# Shaping a minibinder against a Xanthocytophaga lipocalin-like protein

Our starting design was a helical minibinder of 92 residues, which laid its first and fourth helices against a lipocalin-like domain-containing protein from Xanthocytophaga.

The target sequence: MKKNFYLFTLFVYVTFSSFKSDTTEQYLIRKWKFDAEATKKTIEKSFEAGSDPEADKFVKGMIDYFLNRLTGSTTEYQQGGILLTTLVDDQATKTIKGSWRIDKNTNELVLIENSTKKREERVKILSISNTRLELGIDGITKKGPLSIIYIATE

The starting binder: MREERREEDLELLPAGVKYLKSQGFPPDWIDIFREAVELMIEEGNPEGILEEFAEKIADDDDEQASLLFYAIQYFYDRKVEEEEEEEEEEEQ

Predicted structure:
Amino acid sequence: MKKNFYLFTLFVYVTFSSFKSDTTEQYLIRKWKFDAEATKKTIEKSFEAGSDPEADKFVKGMIDYFLNRLTGSTTEYQQGGILLTTLVDDQATKTIKGSWRIDKNTNELVLIENSTKKREERVKILSISNTRLELGIDGITKKGPLSIIYIATE
Amino acid sequence: MREERREEDLELLPAGVKYLKSQGFPPDWIDIFREAVELMIEEGNPEGILEEFAEKIADDDDEQASLLFYAIQYFYDRKVEEEEEEEEEEEQ
């Protein structure tokens, strides 16, 4: 009887270690609600006023439309690479089916938000937990990624 | 309202060009932006135009390609809003 406990312990250890290898995907696979207020603050901080009032007006307008499009929206990452985006526009709700994957070489989230777009978007996962998701979109400012904030719905 | 919205977009286009130039965009990317926006302003097929330009830049993973697309999408969103307003007026 003296050796059976060792074999059981080793089996549990190996199984548990394998289960933890995809922690980022396990957190990501849930439904997220866009946090417009937190996102607005991070975007405004990244677009501090420049020297050109016309360029600043353009950027502000672009941000306002971006936030309005996503306000009230949810994004759900499903097992099998299915992405469901639900947008709310006045009294209408529209669900758009796309796809997602994680590029393990770059540790980036690769998205196709709408199957008709055909363009892949690459975003960084800046932080993730079972309650909060922070995505980074590069290339909008030279100061670094813009943070897009989501809160888990359940 | 169509004529007023068109005039606003024609004024907004140069502002977008100034913004993109301030972000270091080269002239050929600026020309792509102008072409897409001019089509958005003049044509009645905003989804088709957006899709065409998404395909045109799809092979570029460049940060500038993403920003270019977002700048074009701003005019798309404005066009969609205009069409929704026209539909509401027809329902009255």
């Amino acid at each position: 009887m003296k050796k059976n406990f060792y074999l059981f312990t080793l089996f549990v250890y190996v199984t548990f270690s394998s289960f933890k290898s995809d922690t980022t995907e396990q957190y990501l696979i849930r439904k997220w609600k866009f946090d417009a207020e937190a996102t607005k603050k991070t975007i405004e901080k990244s677009f501090e006023a420049g020297s050109d009032p016309e360029a600043d007006k353009f950027v502000k307008g672009m941000i306002d439309y971006f936030l309005n499009r996503l306000t009230g929206s949810t994004t759900e990452y499903q097992q099998g690479g299915i992405l469901l985006t639900t947008l709310v526009d006045d009294q209408a709700t529209k669900t758009i089916k796309g796809s997602w994957r994680i590029d393990k070489n770059t540790n980036e989230l690769v998205l196709i938000e709408n199957s008709t777009k055909k363009r892949e978007e690459r975003v960084k996962i800046l932080s993730i937990s079972n309650t909060r998701l922070e995505l980074g979109i590069d290339g909008i400012t030279k100061k670094g990624p813009l943070s897009i904030i989501y809160i888990a719905t359940e | 309202m169509r004529e007023e919205r068109r005039e606003e977009d024609l004024e907004l286009l140069p502002a977008g060009v100034k913004y993109l130039k301030s972000q270091g965009f080269p002239p050929d990317w600026i020309d792509i932006f102008r072409e897409a926006v001019e089509l958005m302003i003049e044509e009645g097929n905003p989804e088709g135009i957006l899709e065409e330009f998404a395909e045109k830049i799809a092979d570029d993973d460049d940060e500038q390609a993403s920003l270019l697309f977002y700048a074009i999408q701003y005019f798309y969103d404005r066009k969609v809003e205009e069409e929704e307003e026209e539909e509401e007026e027809e329902e009255q």

On one side, the binder met a target helix. Its L12, A15, Y19, A71, Y74 and F75 gathered around target F58, while its Y74, D77, R78 and E81 lined up along target Y65. On the other side, it reached the target's loops and strands at K117 to E121 and I137 to I140.

Every structure and binding outcome we will discuss was computed, and none was measured. At each step, a script made one or more replacements in the best design so far, which we will call the baseline.

## 1. R78V

Predicted binding after R78V was far weaker. In the binder's fourth helix, R78 had rested against target Y65, whereas valine found no lasting contact. Binder F75 also lost target F58, although Y19 and L67 gained target M62. Valine is short and branches close to the backbone, so it probably lacked the reach to cover the tyrosine ring. We kept R78.

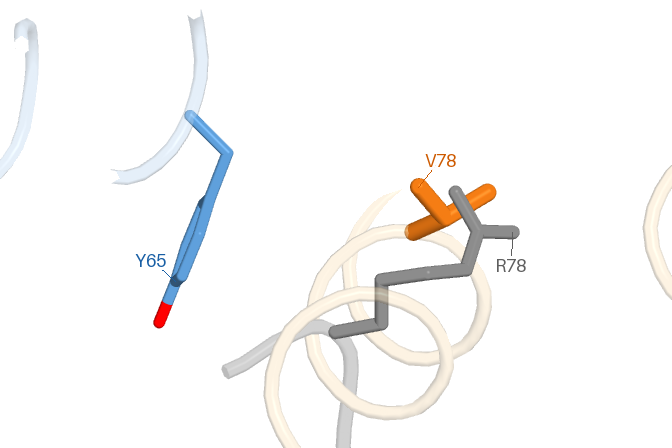
R78V beside target Y65, with the old side chain in gray, the new one in orange and the target in blue. In every panel, a dashed line is a polar contact in that particular model; the text follows the consensus of the predictions, so the two can differ.

## 2. F69I

With F69I applied, the modelled hold on the target stayed about the same. This fourth-helix position traded one partner for another: phenylalanine had touched target K117, and isoleucine touched R119 in the same loop. Both partners offer a stretch of hydrocarbon beneath their charged tips, which may have made the exchange an even one. The baseline retained F69.

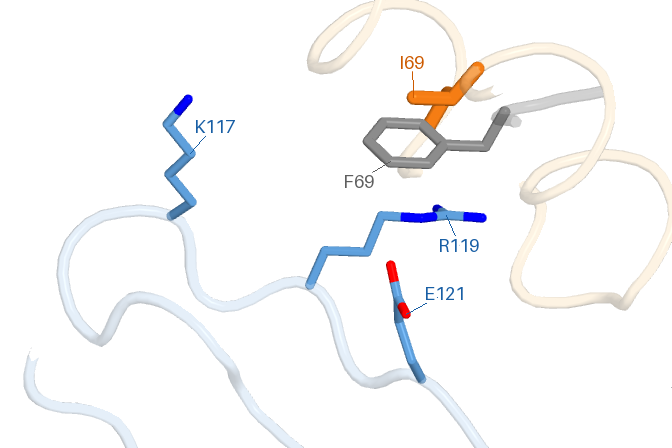
F69I with target K117, R119 and E121.

## 3. R78W

Following R78W, the target was predicted to be bound far worse than by the baseline. Tryptophan made no consistent contact with the target, and nearby binder E81 lost both its packing and its hydrogen bond with target Y65.

So a small hydrophobic residue and a large one had each given up the same contact. That suggested that arginine's long, flexible shape mattered more than bulk, and R78 stayed.

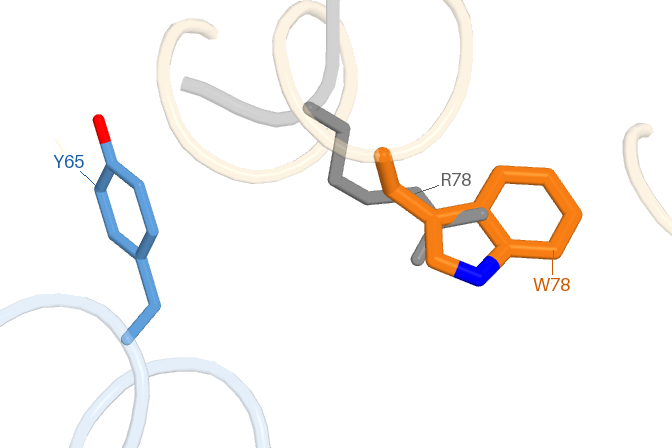
R78W next to target Y65.

## 4. Q23R+A54E+E55D

Under Q23R+A54E+E55D, the binder's computed affinity moved upward. In the first helix, Q23 had only grazed the target loop around T141. Arginine hydrogen-bonded to the backbone of target G139 and T141 and lay against K142. In the third helix, the binder's new E54 met target K117, bringing an acid to a positively charged loop, while D55 made no regular contact. Binder Y19 also picked up target M62.

Either loop interaction could have helped, but the replacements arrived together, so we could not divide the credit. All three entered the new baseline.

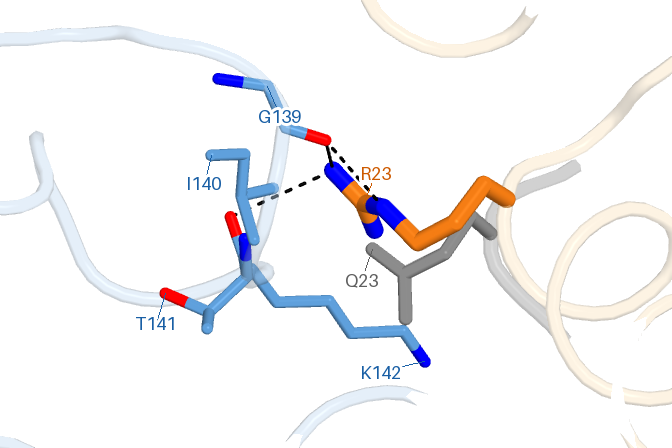
Q23R with target G139, I140, T141 and K142.

## 5. E54L

After E54L, binding was predicted to be weaker. The binder's glutamate had leaned on target K117, and leucine found no steady partner. Further away, binder Y19 lost target M62 and binder A71 lost target F58. The target's K117, K118 and R119 form a basic stretch, which plausibly suited a carboxylate better than a hydrocarbon. We kept the glutamate.

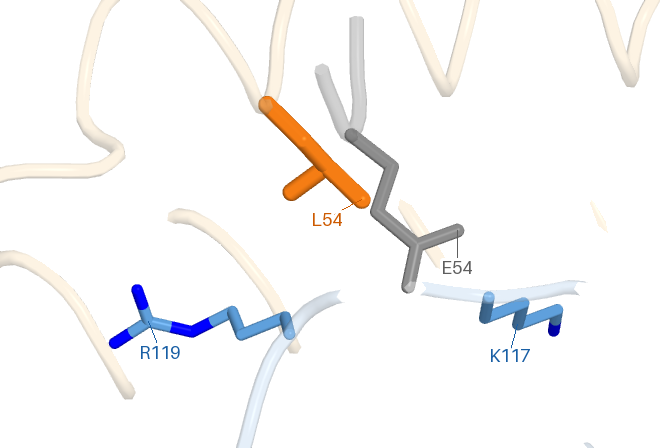
The binder's E54L near target K117 and R119.

## 6. G16M

When G16M was applied, the predicted interaction weakened sharply. G16, in the binder's first helix, had only brushed target F58. Methionine reached target M62, but the whole binder shifted. Its A15 and K18 gave up their packing and salt bridge with target E54, turning to target A55 and D52 respectively.

Glycine has no side chain, and it probably allowed a close approach that methionine obstructed. A new contact can cost more than it brings when its neighbours have to move. G16 remained.

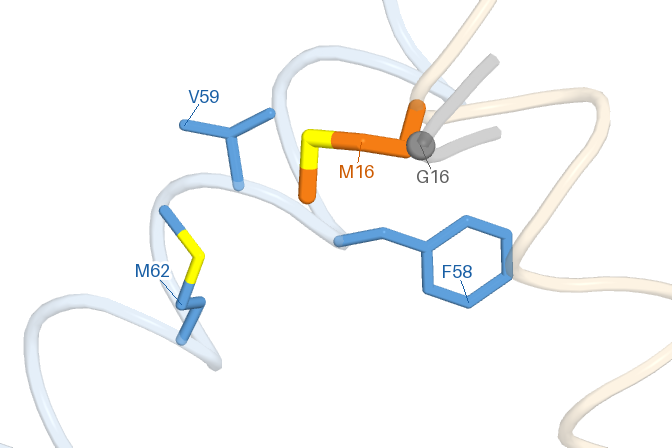
G16M with target F58, V59 and M62.

## 7. K18L+A65Y+E84Y

Following K18L+A65Y+E84Y, the design was expected to bind much less well than the baseline. Binder L18 still touched target E54 but could not form lysine's salt bridge. In the fourth helix, the new tyrosine at binder position 65 met target R119. The one at position 84 removed a like-charge pairing with target D89, though it hardly reached that residue.

Meanwhile, binder Y70 and Q73 lost their hydrogen bonds to target E121 and R69. The missing polar interactions may have outweighed the gains, but no single replacement could be blamed. None was kept.

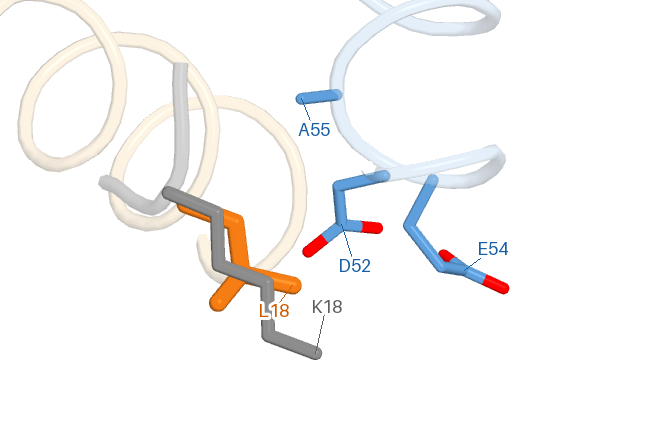
K18L with target D52, E54 and A55.

## 8. R23H

Under R23H, the modelled affinity scarcely moved. Arginine had bonded to the backbone of target G139 and T141, and histidine bonded to that of G139 and I140. The packing against target K142 went, but binder S22 gained a backbone hydrogen bond with that residue, and binder D61 formed a salt bridge with target R122.

Apparently another hydrogen-bonding side chain could serve this loop, perhaps with help from those added contacts. The baseline kept R23.

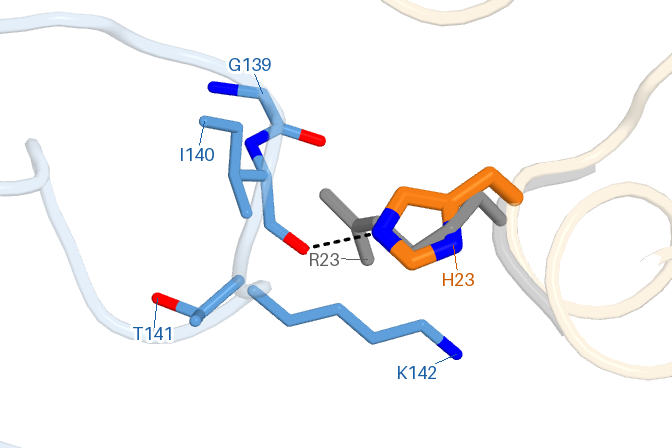
R23H beside the target loop from G139 to K142.

## 9. A71Y

Computed binding after A71Y was much weaker. This fourth-helix alanine had sat against target F58, and tyrosine touched both F58 and M62. Binder I57 and D60 also gained backbone hydrogen bonds to target R119. However, binder Y19 lost target M62, and binder R23 and E63 lost their packing on target K142 and G139.

The likely explanation was crowding, with a large ring disturbing neighbours that had fitted around a methyl group. We stayed with A71.

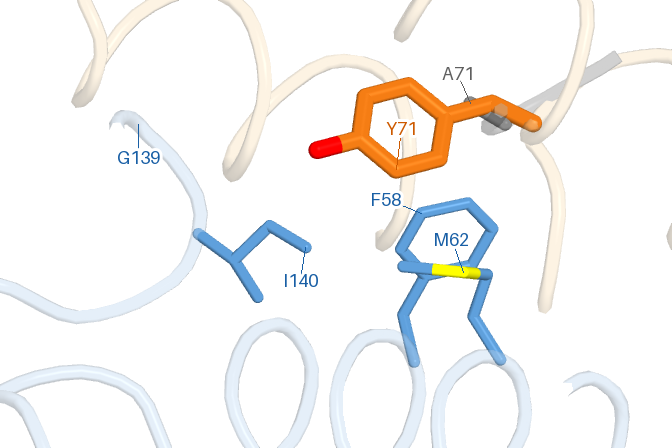
A71Y among target F58, M62, G139 and I140.

## 10. E54N+E63A+A71R

Once E54N+E63A+A71R was applied, the predicted association weakened greatly. In the baseline, binder E54 had met target K117, binder E63 had engaged target D138 and G139, and binder A71 had touched target F58.

The variant could not be placed reliably on the target, so there were no new contacts to explain the result. A long, charged arginine beside F58 was a reasonable suspect, but removing the acids could also have mattered. The baseline stood.

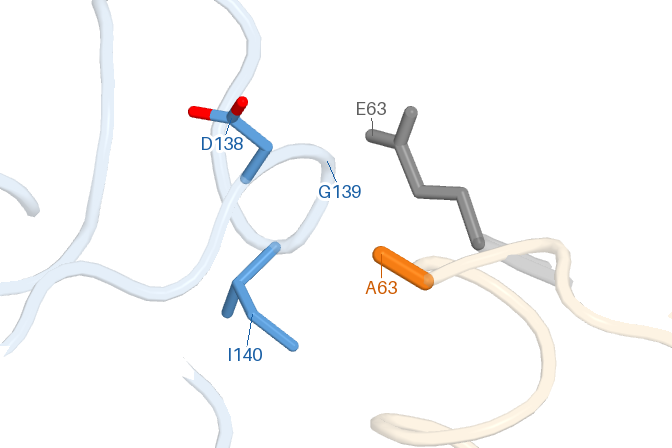
E63A with target D138, G139 and I140.

## 11. G16Y+L67Q+Y74D

Following G16Y+L67Q+Y74D, the target was expected to be held far more poorly than by the baseline. Again, no trustworthy arrangement emerged, leaving us only the old contacts to reason from. Binder G16 had lain close to target F58, L67 had packed against target I140, and Y74 had spread across target F58, G61, M62 and Y65.

Together, the replacements added bulk where room seemed scarce and put polar groups against largely hydrophobic partners. Any of them might have hurt, and none went forward.

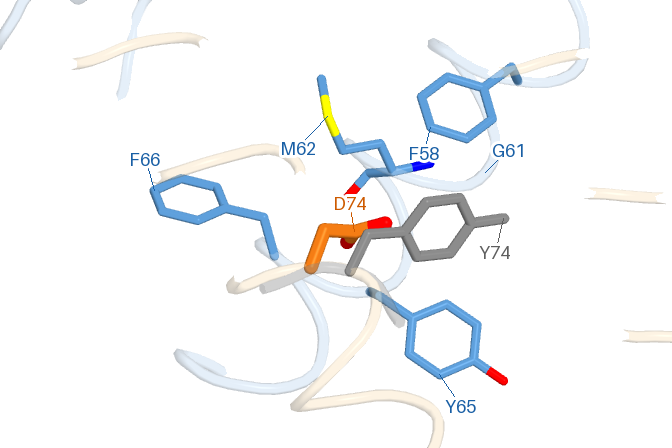
Y74D, with the variant laid onto the earlier design's pose, beside target F58, G61, M62, Y65 and F66.

## 12. R5G+F33M+E63K

Under R5G+F33M+E63K, predicted affinity fell steeply. Binder K63 formed a salt bridge with target D138, but gave up glutamate's packing and backbone hydrogen bond with target G139. In the second helix, M33 lost the contact that phenylalanine had made with target F58. In the first, glycine replaced an arginine that had only skimmed target Y65, and may have loosened the helix. Binder L67 also lost target I140.

An attractive charge pair was evidently not enough for this combination, although its own effect could not be separated out. We kept the baseline.

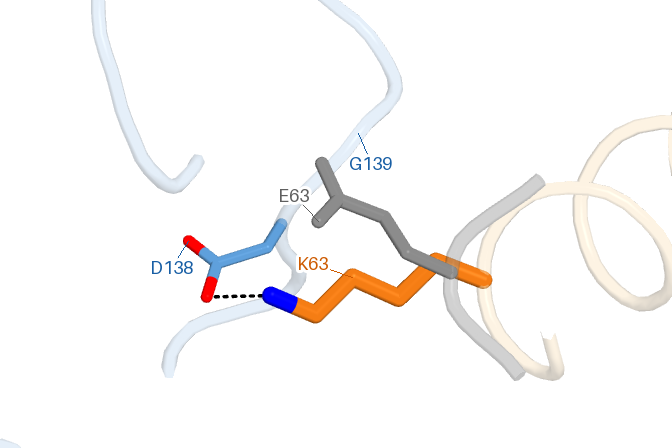
E63K with target D138 and G139.

## 13. R23I

Binding after R23I was modelled as weaker. Isoleucine made only glancing contact with target G139, I140 and K142, and its side chain could not supply arginine's hydrogen bonds to the loop backbone. Binder Q73 also lost its bond to target R69.

Recall that histidine had been tolerated here. Together, these results suggested that the position called for hydrogen bonding more than for arginine in particular. R23 stayed.

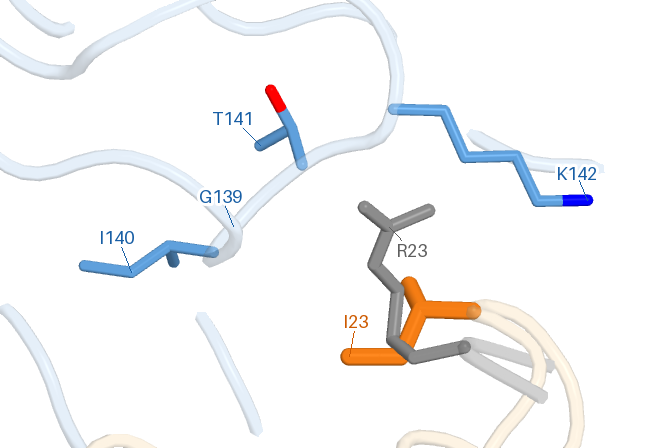
R23I near target G139, I140, T141 and K142.

## 14. S66Q

When S66Q was applied, the predicted hold on the target strengthened. Serine, in the binder's fourth helix, had only just reached target R119. Glutamine lay against target E121 and hydrogen-bonded to the backbone of R122.

Its extra length apparently carried a polar group to the target strand while leaving the other contacts in place. S66Q joined the baseline.

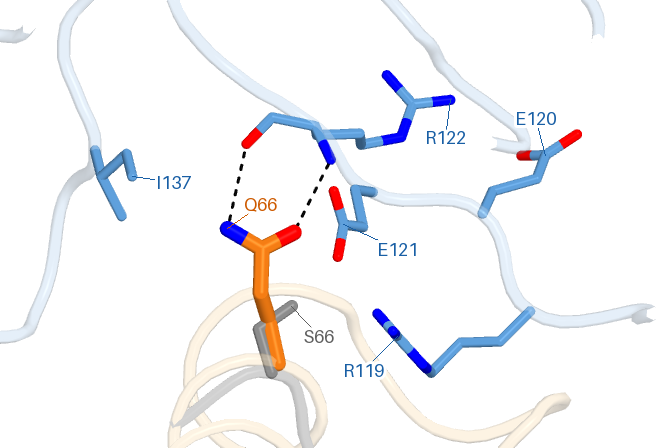
S66Q with target R119, E120, E121, R122 and I137.

## 15. D55Q+Y74V+E81W

Following D55Q+Y74V+E81W, computed binding was far poorer than the baseline's. Binder V74 retained target F58 and M62 but no longer reached G61 or Y65. Binder W81 touched target D89 in place of glutamate's hydrogen bond to Y65, and binder R78 lost that tyrosine too. Binder position 55 had little contact before or after.

Uncovering target Y65 was a plausible cause, echoing the replacements at position 78, though the individual effects were not isolated. None of these changes was kept.

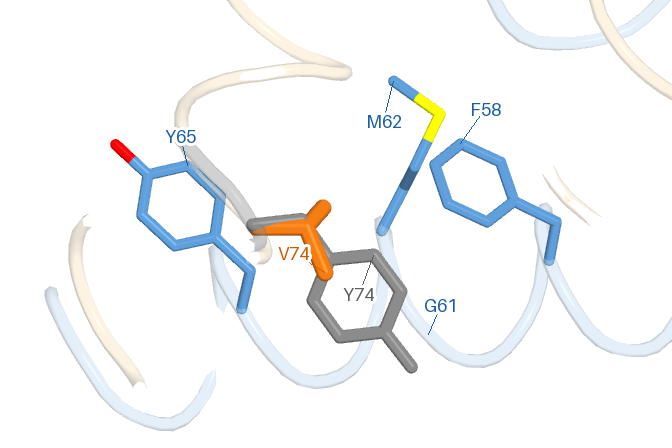
Y74V with target F58, G61, M62 and Y65.

## The final design and what the target wants

The best design carried Q23R+A54E+E55D+S66Q. It was predicted to bind far better than the start, with a confidently modelled interface.

Its sequence: MREERREEDLELLPAGVKYLKSRGFPPDWIDIFREAVELMIEEGNPEGILEEFEDKIADDDDEQAQLLFYAIQYFYDRKVEEEEEEEEEEEQ

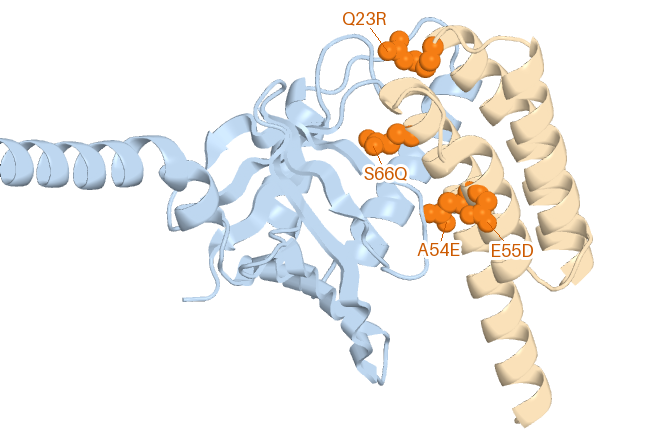
The whole final complex, with the target in pale blue, the binder in pale orange and the side chains changed by Q23R+A54E+E55D+S66Q as orange spheres.

So what did the predictions favor? At the centre, they favored a close hydrophobic fit around target F58 and M62. The binder supplied aromatic rings at Y19, F33, Y74 and F75, alongside small residues at G16 and A71, with L67 against target I140. Target Y65 was best kept covered by binder Y74, the long R78 and the hydrogen-bonding E81.

Around that centre, they favored polar side chains with enough reach: arginine or histidine at binder position 23 for the backbone around target G139, and glutamine at 66 for the backbone of target R122. Binder position 54 favored glutamate, which in the final model formed salt bridges with target K117 and R119.

The predictions argued against bulk at binder positions 16 and 71, against hydrophobic replacements at 23, 54 and 78, and, on the evidence of combined replacements only, against giving up the ring at 74.